# Minibinder design against a BON domain-containing protein from Paraburkholderia

Target sequence: MQNSKLITAVLAAALLAAASAYAQESSDATQSPPPLQKKVLRAQNRQTEHAVRKALTATKGLNSSGVVVLAKNGAVTLEGSVPEESQIALAQNAAQGVAQAKSVTNRLTVKEPGN

Starting minibinder: LPRKLKRKLREIYRLLRRRFPSDGIEAIGRRFLNNDDDDDDDAYYFIRSLGRFVPDPPIRRILRRFADFLDDNPDDYEQTEKYLDRLIRAIRRA

Computed backbone of the complex, before any changes:
Amino acid sequence: MQNSKLITAVLAAALLAAASAYAQESSDATQSPPPLQKKVLRAQNRQTEHAVRKALTATKGLNSSGVVVLAKNGAVTLEGSVPEESQIALAQNAAQGVAQAKSVTNRLTVKEPGN
Amino acid sequence: LPRKLKRKLREIYRLLRRRFPSDGIEAIGRRFLNNDDDDDDDAYYFIRSLGRFVPDPPIRRILRRFADFLDDNPDDYEQTEKYLDRLIRAIRRA
Repeated sequence: MQNSKLITAVLAAALLAAASAYAQESSDATQSPPPLQKKVLRAQNRQTEHAVRKALTATKGLNSSGVVVLAKNGAVTLEGSVPEESQIALAQNAAQGVAQAKSVTNRLTVKEPGN
Repeated sequence: LPRKLKRKLREIYRLLRRRFPSDGIEAIGRRFLNNDDDDDDDAYYFIRSLGRFVPDPPIRRILRRFADFLDDNPDDYEQTEKYLDRLIRAIRRA
């Protein structure tokens, strides 16, 4: 229960992001997104990463302490390592079950104990 | 991001790899520091991703505050440099 405020803050940031559709867009929109749009996109990526992290942590048999979760616009990348080869598929399946994860790229390697 | 500040990010990466080696820190550096397509957000994602792999609570606190600052103030390079210097000092003392 103690971490529910972090989840709430991410969801609140995503709701504020919906208002960014009213941001005044200049005719130079072919360049990087305006700073407010970037902040909204960062909040959406954080929400996706948190959802994937929650799914990994809830997966029995998966030690995800060495896993990096990176999300950009729904494209999720898993990097780092797991202690057993069988856990690569567990991490893939957990991440794919997340609604916000439009795709999952798995770059995990195996780092066995005593390495 | 000014070249001076990028050099300090790479110094942080080098120090963390030496002091707290992990596959996670290496992957984060590969993703965000060796990219010629300078995304304005790379510093933010680099800093925000590190805390999970750094066991030192004072360093984790600086990382979290710095990430929050970058999210709100991406163009304040003077204060960004102060955060980078504080972080470098904290890692060297750990």

All structures and binding outcomes here come from computation, not from measurement.

## Ala27 to Val, Asp42 to Ala, Arg48 to Tyr

This triple mutant comes out ahead of the starting design in the prediction and becomes the current lead. In the binder's second helix, Ala27 rests against the target's Glu79, and the larger Val also reaches target Val68, although binder Ile28 loosens its hold there. In the third helix, Tyr48 keeps the old Arg's contact with target Arg46 and trades a salt bridge to target Glu49 for hydrogen bonds to Glu49 and His50. Binder position 42 has no lasting contact either way. Better packing may be the reason, but no single swap can take the credit.

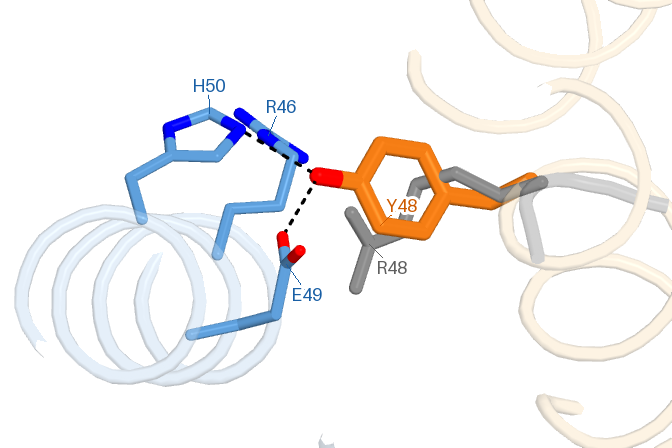
Binder Arg48 to Tyr beside target Arg46, Glu49 and His50, with the old side chain gray, the new one orange and target residues blue. The close-ups each come from a single predicted structure, whose polar contacts are dashed; the text counts only contacts that most of the models share.

## Leu84 to Ile

The predicted effect is neutral, and the current lead keeps its Leu. The position lies in the binder's fifth helix, where neither of these similar hydrophobic side chains engages the target.

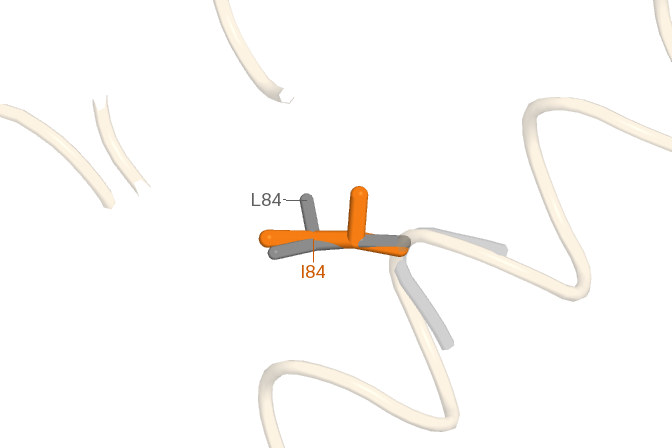
Binder Leu84 to Ile, with no target residue near enough to draw.

## Ile28 to Leu, Phe32 to Tyr, Tyr44 to Arg

The predicted effect is strongly negative, so the swaps are dropped. The mutant cannot be placed reliably on the target, leaving only the old contacts as clues. Binder Ile28 grazes target Val68, Phe32 leans on target Leu70, and Tyr44 lies against target Arg42 while hydrogen bonding to Arg46. Putting another positive charge beside those arginines is a plausible cause, though the other swaps may contribute.

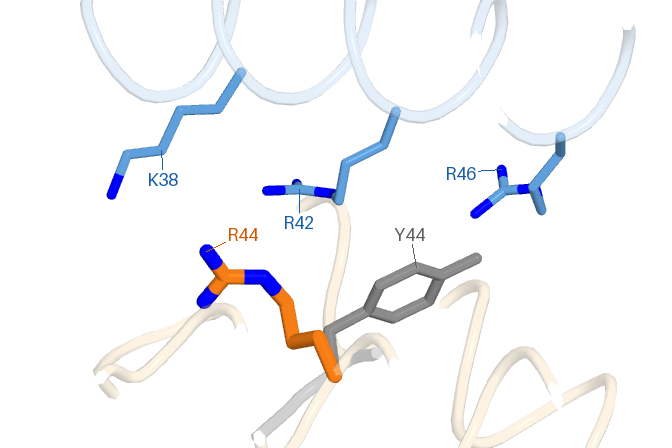
Binder Tyr44 to Arg, with target Lys38, Arg42 and Arg46.

## Tyr48 to Ser, Arg52 to Thr

The modelled interaction gets much weaker, and the current lead stands. Binder Ser48 loses the tyrosine's contacts with target Arg46, Glu49 and His50. A turn further along, Thr52 only brushes target Arg53, which the longer Arg lies against despite their like charges. Both new side chains are probably too short to cover this target helix.

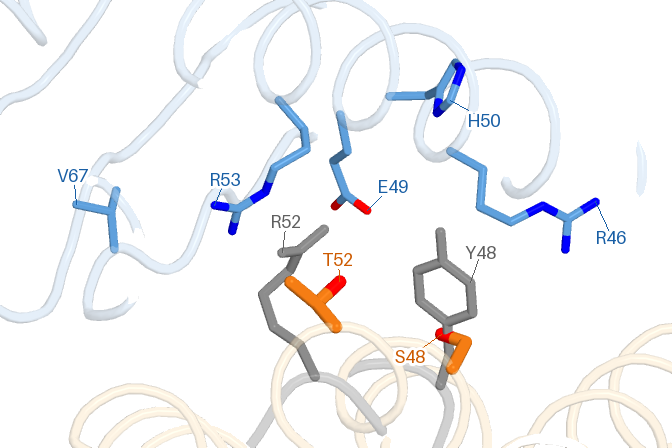
Binder Tyr48 to Ser and Arg52 to Thr, near target Arg46, Glu49, His50 and Arg53.

## Arg30 to Glu, Asp40 to Gly, Phe53 to His

This mutant falls far behind in the prediction and is set aside. Reversing the charge at binder position 30 removes a salt bridge to target Glu79, and Gly40 in the binder's loop gives up one to target Lys38. Binder His53 still touches target Val68, but is a more polar partner for it than Phe. Any of these changes could account for the drop.

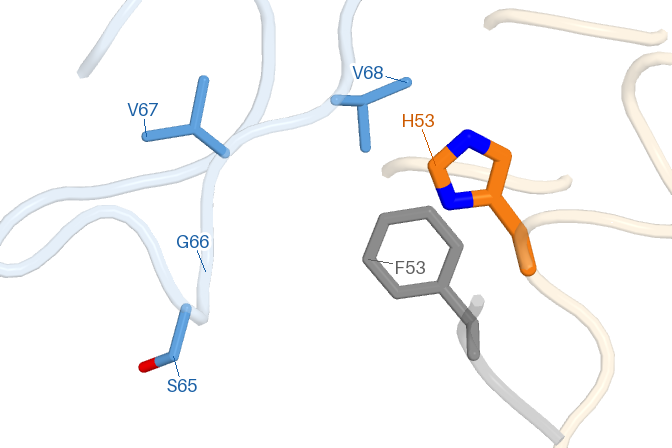
Binder Phe53 to His, facing target Ser65, Gly66, Val67 and Val68.

## Tyr45 to Glu, Tyr48 to Trp

Here the predicted effect is heavily negative, and neither swap is kept. Binder Tyr45 sits against target Arg42 and hydrogen bonds to Asn45. Glu exchanges that for a salt bridge to target Arg46, while also approaching the negatively charged Glu49. Binder Trp48 still covers target Arg46 but loses the hydrogen bonds to Glu49 and His50. The new salt bridge apparently cannot replace what the tyrosines supply.

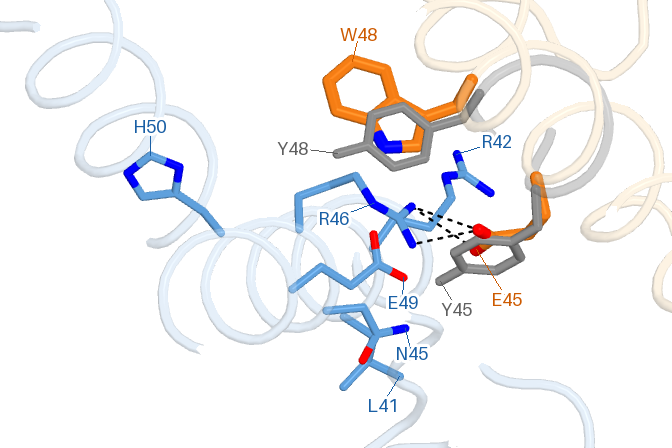
Binder Tyr45 to Glu and Tyr48 to Trp, among target Arg42, Asn45, Arg46, Glu49 and His50.

## Tyr45 to Phe

The modelled interaction gets weaker, so Tyr stays. The binder's Phe ring nestles against target Arg42 and Asn45, but the hydrogen bond to Asn45 is gone. Because this mutant removes only a hydroxyl, it is good evidence that the polar tip of Tyr45 is useful.

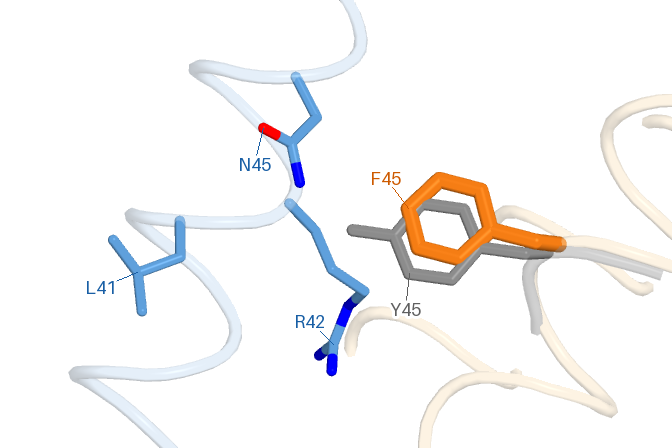
Binder Tyr45 to Phe, next to target Leu41, Arg42 and Asn45.

## Gly24 to Pro

Proline comes out ahead in the prediction, and this mutant is now the current lead. Near the start of the binder's second helix, Gly24 hardly reaches target Val68. Pro fits against both Gly66 and Val68 of the target, and binder Ile28 regains its contact with Val68. The compact ring probably fills a small gap, and it may also steady the start of the helix.

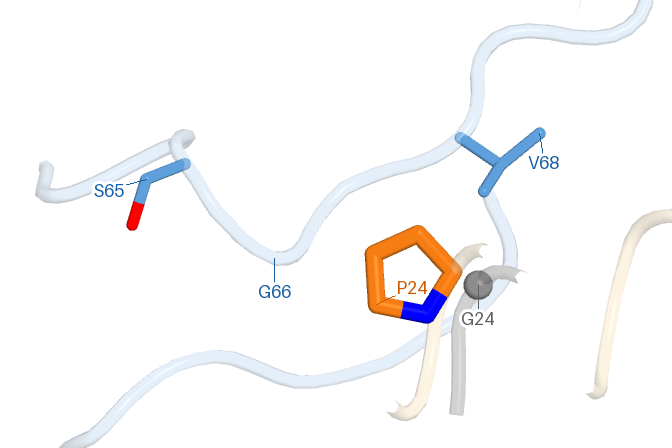
Binder Gly24 to Pro, with target Ser65, Gly66 and Val68.

## Lys6 to Arg, Tyr48 to Gln, Gln79 to Leu

The prediction puts this mutant far behind, and it goes no further. Binder positions 6 and 79 stay clear of the target before and after, which directs suspicion to position 48. Gln still touches target Arg46 but loses the hydrogen bond to target Glu49, and binder Arg52 loses the salt bridge it makes to Glu49 in the current lead. A flexible amide may hold this patch less well than a flat ring.

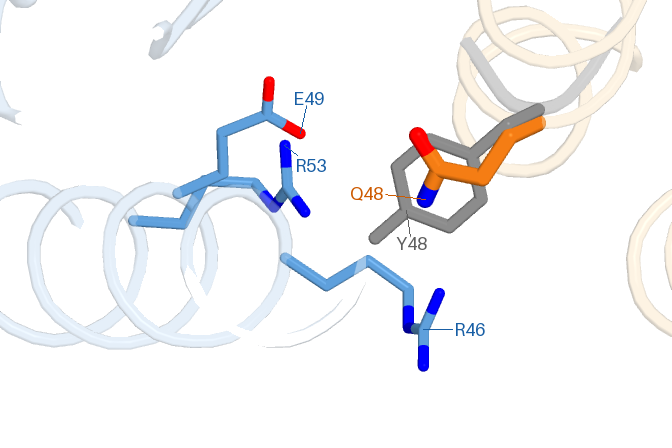
Binder Tyr48 to Gln, near target Arg46, Glu49 and Arg53.

## Pro24 to Tyr, Tyr44 to Glu, Asp71 to Asn

The predicted effect is severely negative, with no dependable binding arrangement, so the current lead holds. In that lead, binder Pro24 fits against target Gly66 and Val68, and Tyr44 engages target Arg42 and Arg46. Asp71, in the binder's fourth helix, touches target Lys39 and forms salt bridges to those same arginines, which neutral Asn cannot do. Several parts of the interface are altered together, so the blame cannot be divided.

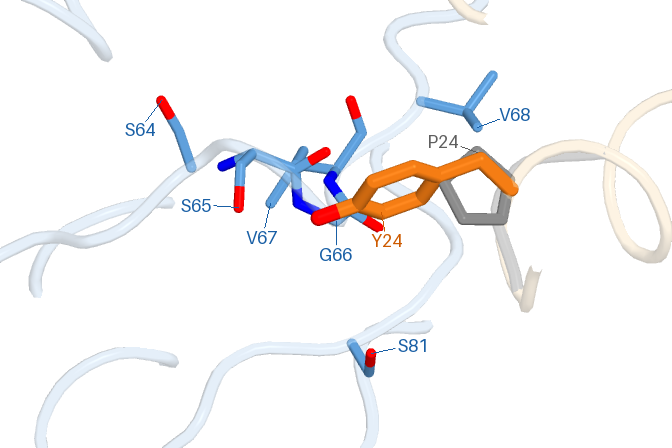
Binder Pro24 to Tyr, laid onto the earlier design's pose beside target Ser65, Gly66, Val68 and Ser81.

## Pro24 to Lys, Tyr45 to Phe, Arg52 to Gln

These swaps leave the mutant far behind in the prediction, and all are discarded. Its position on the target is too uncertain to show new contacts. Binder Phe45 is already unfavorable alone, and here a long, charged Lys also replaces the proline beside target Gly66 and Val68. Binder Gln52, meanwhile, lacks the charge for Arg's salt bridge to target Glu49.

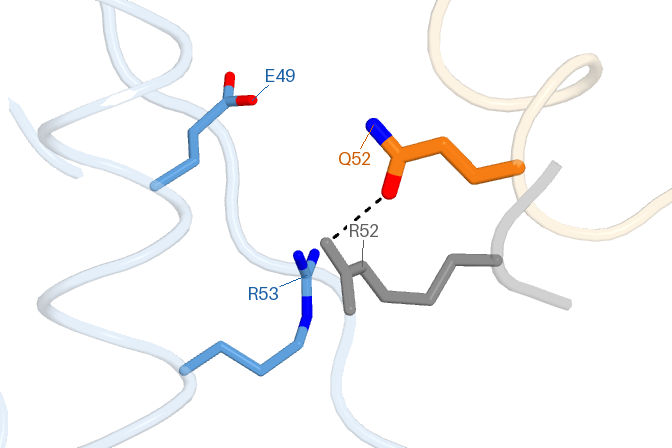
Binder Arg52 to Gln, with target Glu49 and Arg53.

## Pro24 to Tyr, Arg52 to Leu

The modelled interaction becomes far weaker, and the current lead is unchanged. Binder Tyr24 touches target Val68 but not Gly66. Nearby, binder Val27 and Ile28 come away from Val68, and binder Asp23 loses its hydrogen bond to target Ser81, suggesting that the bulky ring props the helix off the surface. Binder Leu52 also gives up Arg's contacts with target Glu49 and Arg53.

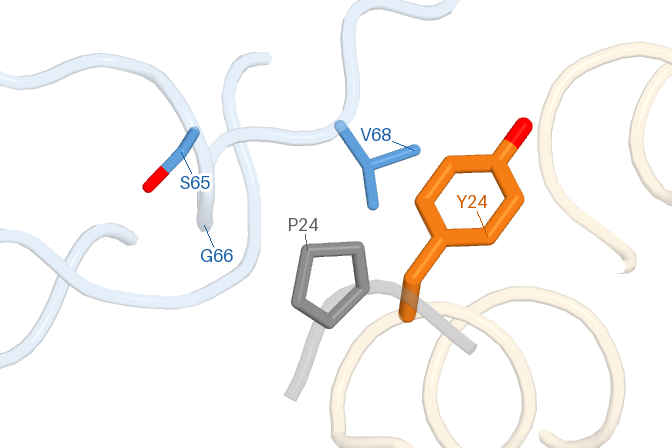
Binder Pro24 to Tyr, facing target Ser65, Gly66 and Val68.

## Tyr48 to Ile, Leu70 to Tyr

A large negative effect is predicted, so neither swap carries forward. Binder Ile48 stays against target Arg46 but cannot hydrogen bond to target Glu49, and the salt bridge from binder Arg52 to Glu49 disappears too. Binder position 70 only skims target Arg42 as either Leu or Tyr. A new hydrogen bond from binder Tyr45 to the backbone of target Ala71 does not appear to compensate.

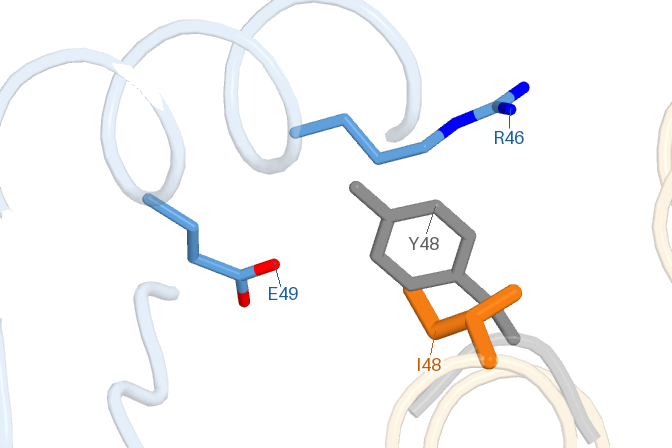
Binder Tyr48 to Ile, beside target Arg46 and Glu49.

## Arg31 to Phe, Tyr45 to Glu, Arg52 to Ile

This combination trails by a wide margin in the prediction and is dropped. The binder shifts on the target. Its Phe31 touches target Leu70 and Glu79 but cannot make Arg's salt bridge to Glu79. Binder Glu45 loses the contacts with target Arg42 and Asn45 and sits near the like-charged Glu49, while binder Ile52 keeps target Arg53 but loses Glu49. The links from binder Asp40 to target Lys38 and from binder Tyr48 to target Glu49 also break, so the disruption spreads beyond the swapped sites.

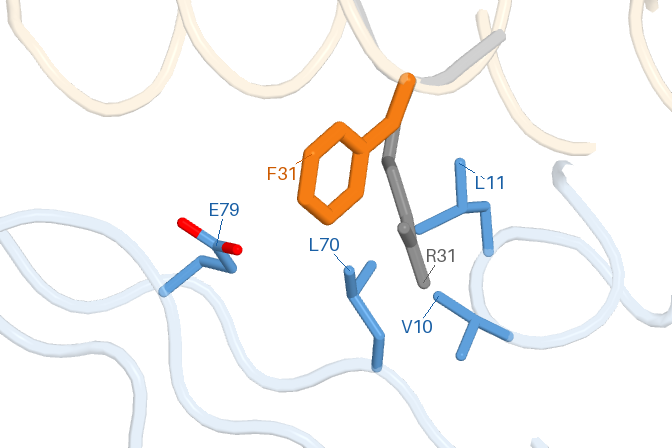
Binder Arg31 to Phe, with the old binder laid onto the new pose and target Val10, Leu11, Leu70 and Glu79 drawn.

## Asp37 to Pro, Ser49 to Arg

The predicted effect is positive, and the mutant takes over as the current lead. Binder Ser49, in the third helix, has no lasting hold on the target, whereas Arg forms a salt bridge with target Glu49 and lies against target Leu70. In exchange, binder Phe32 leaves Leu70, and binder Tyr48 and Arg52 lose their polar links to Glu49. Arginine's long aliphatic stem and charged tip seem well suited to serving both partners. Pro37 makes no lasting target contact, but it could help by stiffening the binder's loop.

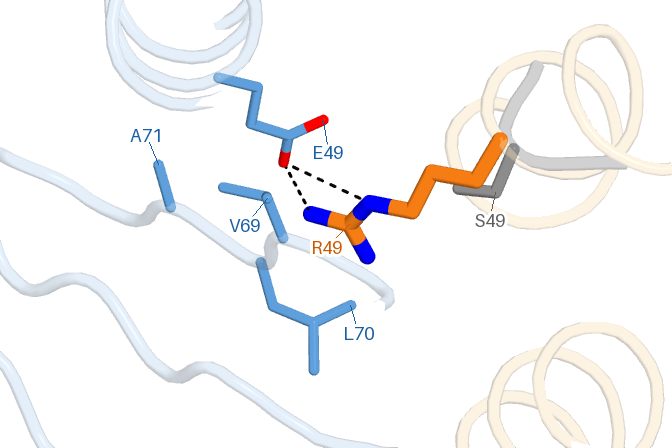
Binder Ser49 to Arg, with target Glu49, Val69, Leu70 and Ala71.

## Asp38 to His, Tyr44 to Phe, Arg49 to Gln

The modelled interaction weakens, and the swaps are not adopted. Binder Gln49 hydrogen bonds to target Glu49 and the backbone of Val69, but lacks the salt bridge and leaves target Leu70 to binder Phe32. Binder Phe44 rests on target Arg42 and Arg46 without Tyr's hydrogen bond, and binder Tyr45 loses its packing against target Asn45. Binder position 38 stays out of contact. The missing charge and hydroxyl are the likeliest costs.

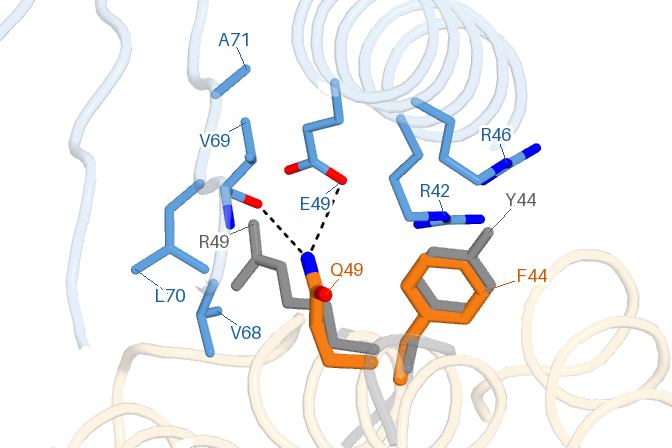
Binder Tyr44 to Phe and Arg49 to Gln, near target Arg42, Arg46, Glu49, Val69 and Leu70.

## Asp41 to Glu, Tyr44 to Phe, Arg49 to His

This mutant comes out behind in the prediction, leaving the current lead in place. Binder Glu41 preserves the salt bridge to target Arg42 and also reaches target Lys38. Binder His49 keeps the contact with target Leu70 but offers Glu49 a hydrogen bond in place of a salt bridge, and Phe44 again cannot hydrogen bond to target Arg46. This mutant and the previous one both lose Tyr44 and Arg49, so their contributions remain entangled.

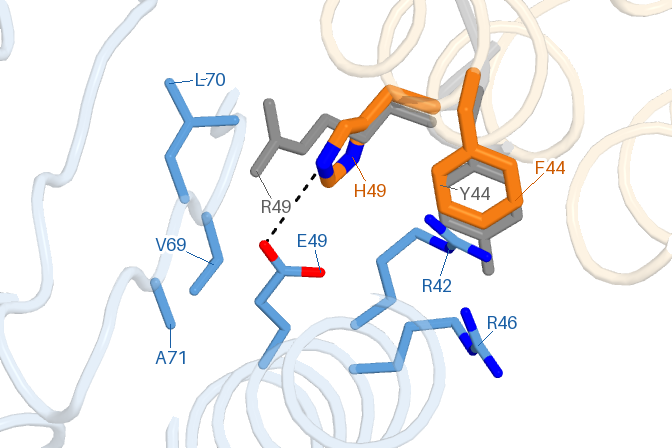
Binder Tyr44 to Phe and Arg49 to His, with target Arg42, Arg46, Glu49 and Leu70.

## Arg31 to Lys, Asp38 to Asn, Tyr44 to Arg

The predicted effect is sharply negative, and nothing is carried over. Although binder Lys31 keeps the positive charge, it holds neither target Leu70 nor Glu79. Binder Arg44 still touches target Arg42, now charge against like charge, and loses the hydrogen bond to Arg46. Binder position 38 again makes no lasting contact, so the other swaps are the likelier causes.

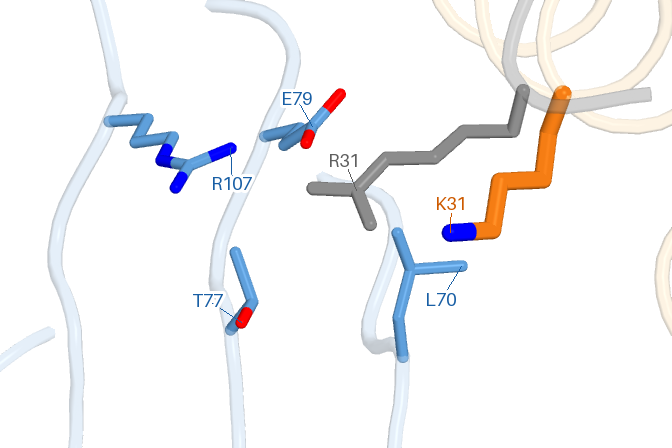
Binder Arg31 to Lys, beside target Leu70, Thr77, Glu79 and Arg107.

## Arg31 to His, Pro37 to Glu

The mutant comes out about level in the prediction, so the current lead stays. Binder His31 keeps the contact with target Leu70, replaces the salt bridge to Glu79 with a hydrogen bond, and avoids Arg's like-charge approach to target Arg107. In the binder's loop, Glu37 adds a salt bridge to target Lys72. Gains and losses may simply cancel.

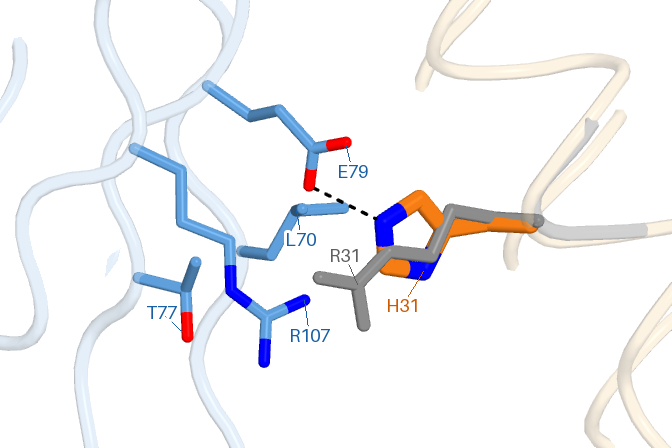
Binder Arg31 to His, with target Leu70, Thr77, Glu79 and Arg107.

## The final design

The best design overall is the lead reached with Asp37 to Pro and Ser49 to Arg, which also carries Pro24, Val27, Ala42 and Tyr48. It comes out far ahead of the start in the prediction, with a confidently modelled interface.

Final sequence: LPRKLKRKLREIYRLLRRRFPSDPIEVIGRRFLNNDPDDDDAAYYFIYRLGRFVPDPPIRRILRRFADFLDDNPDDYEQTEKYLDRLIRAIRRA

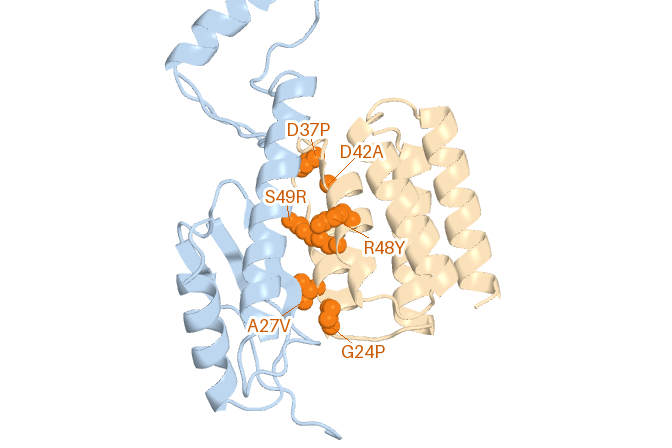
The final complex, with the target pale blue, the binder pale orange and side chains that differ from the start shown as orange spheres.

## What this target wants from a binder

Against the target's strands, the predictions favor close hydrophobic packing. Binder Pro24, Val27, Ile28 and Phe53 gather around target Val68, with Asp23 linking to target Ser81 and Lys111 at the edge. Proline at 24 has direct support from a single swap, while mutants with Tyr or Lys there fare badly. Binder position 31 seems to need both contact with target Leu70 and a polar bond to Glu79, which Arg and His supply and Lys and Phe do not.

Along the target's helix, the predictions favor tyrosines at binder positions 44, 45 and 48, lying against target Arg42, Asn45 and Arg46. The hydroxyl of Tyr45 is the best-tested detail. Binder Arg49 spans target Glu49 and Leu70, and every mutant that replaces binder Arg52 falls far behind, though always with other swaps present. Acidic residues at binder positions 40, 41, 71 and 72 complement target Lys38, Lys39, Arg42 and Arg46.

The predictions argue against bulk at binder position 24, charged replacements for Tyr44 or Tyr45, and shorter side chains at 48 and 52. Most of this evidence comes from combined swaps, so it is firmer for the overall pattern than for any one residue.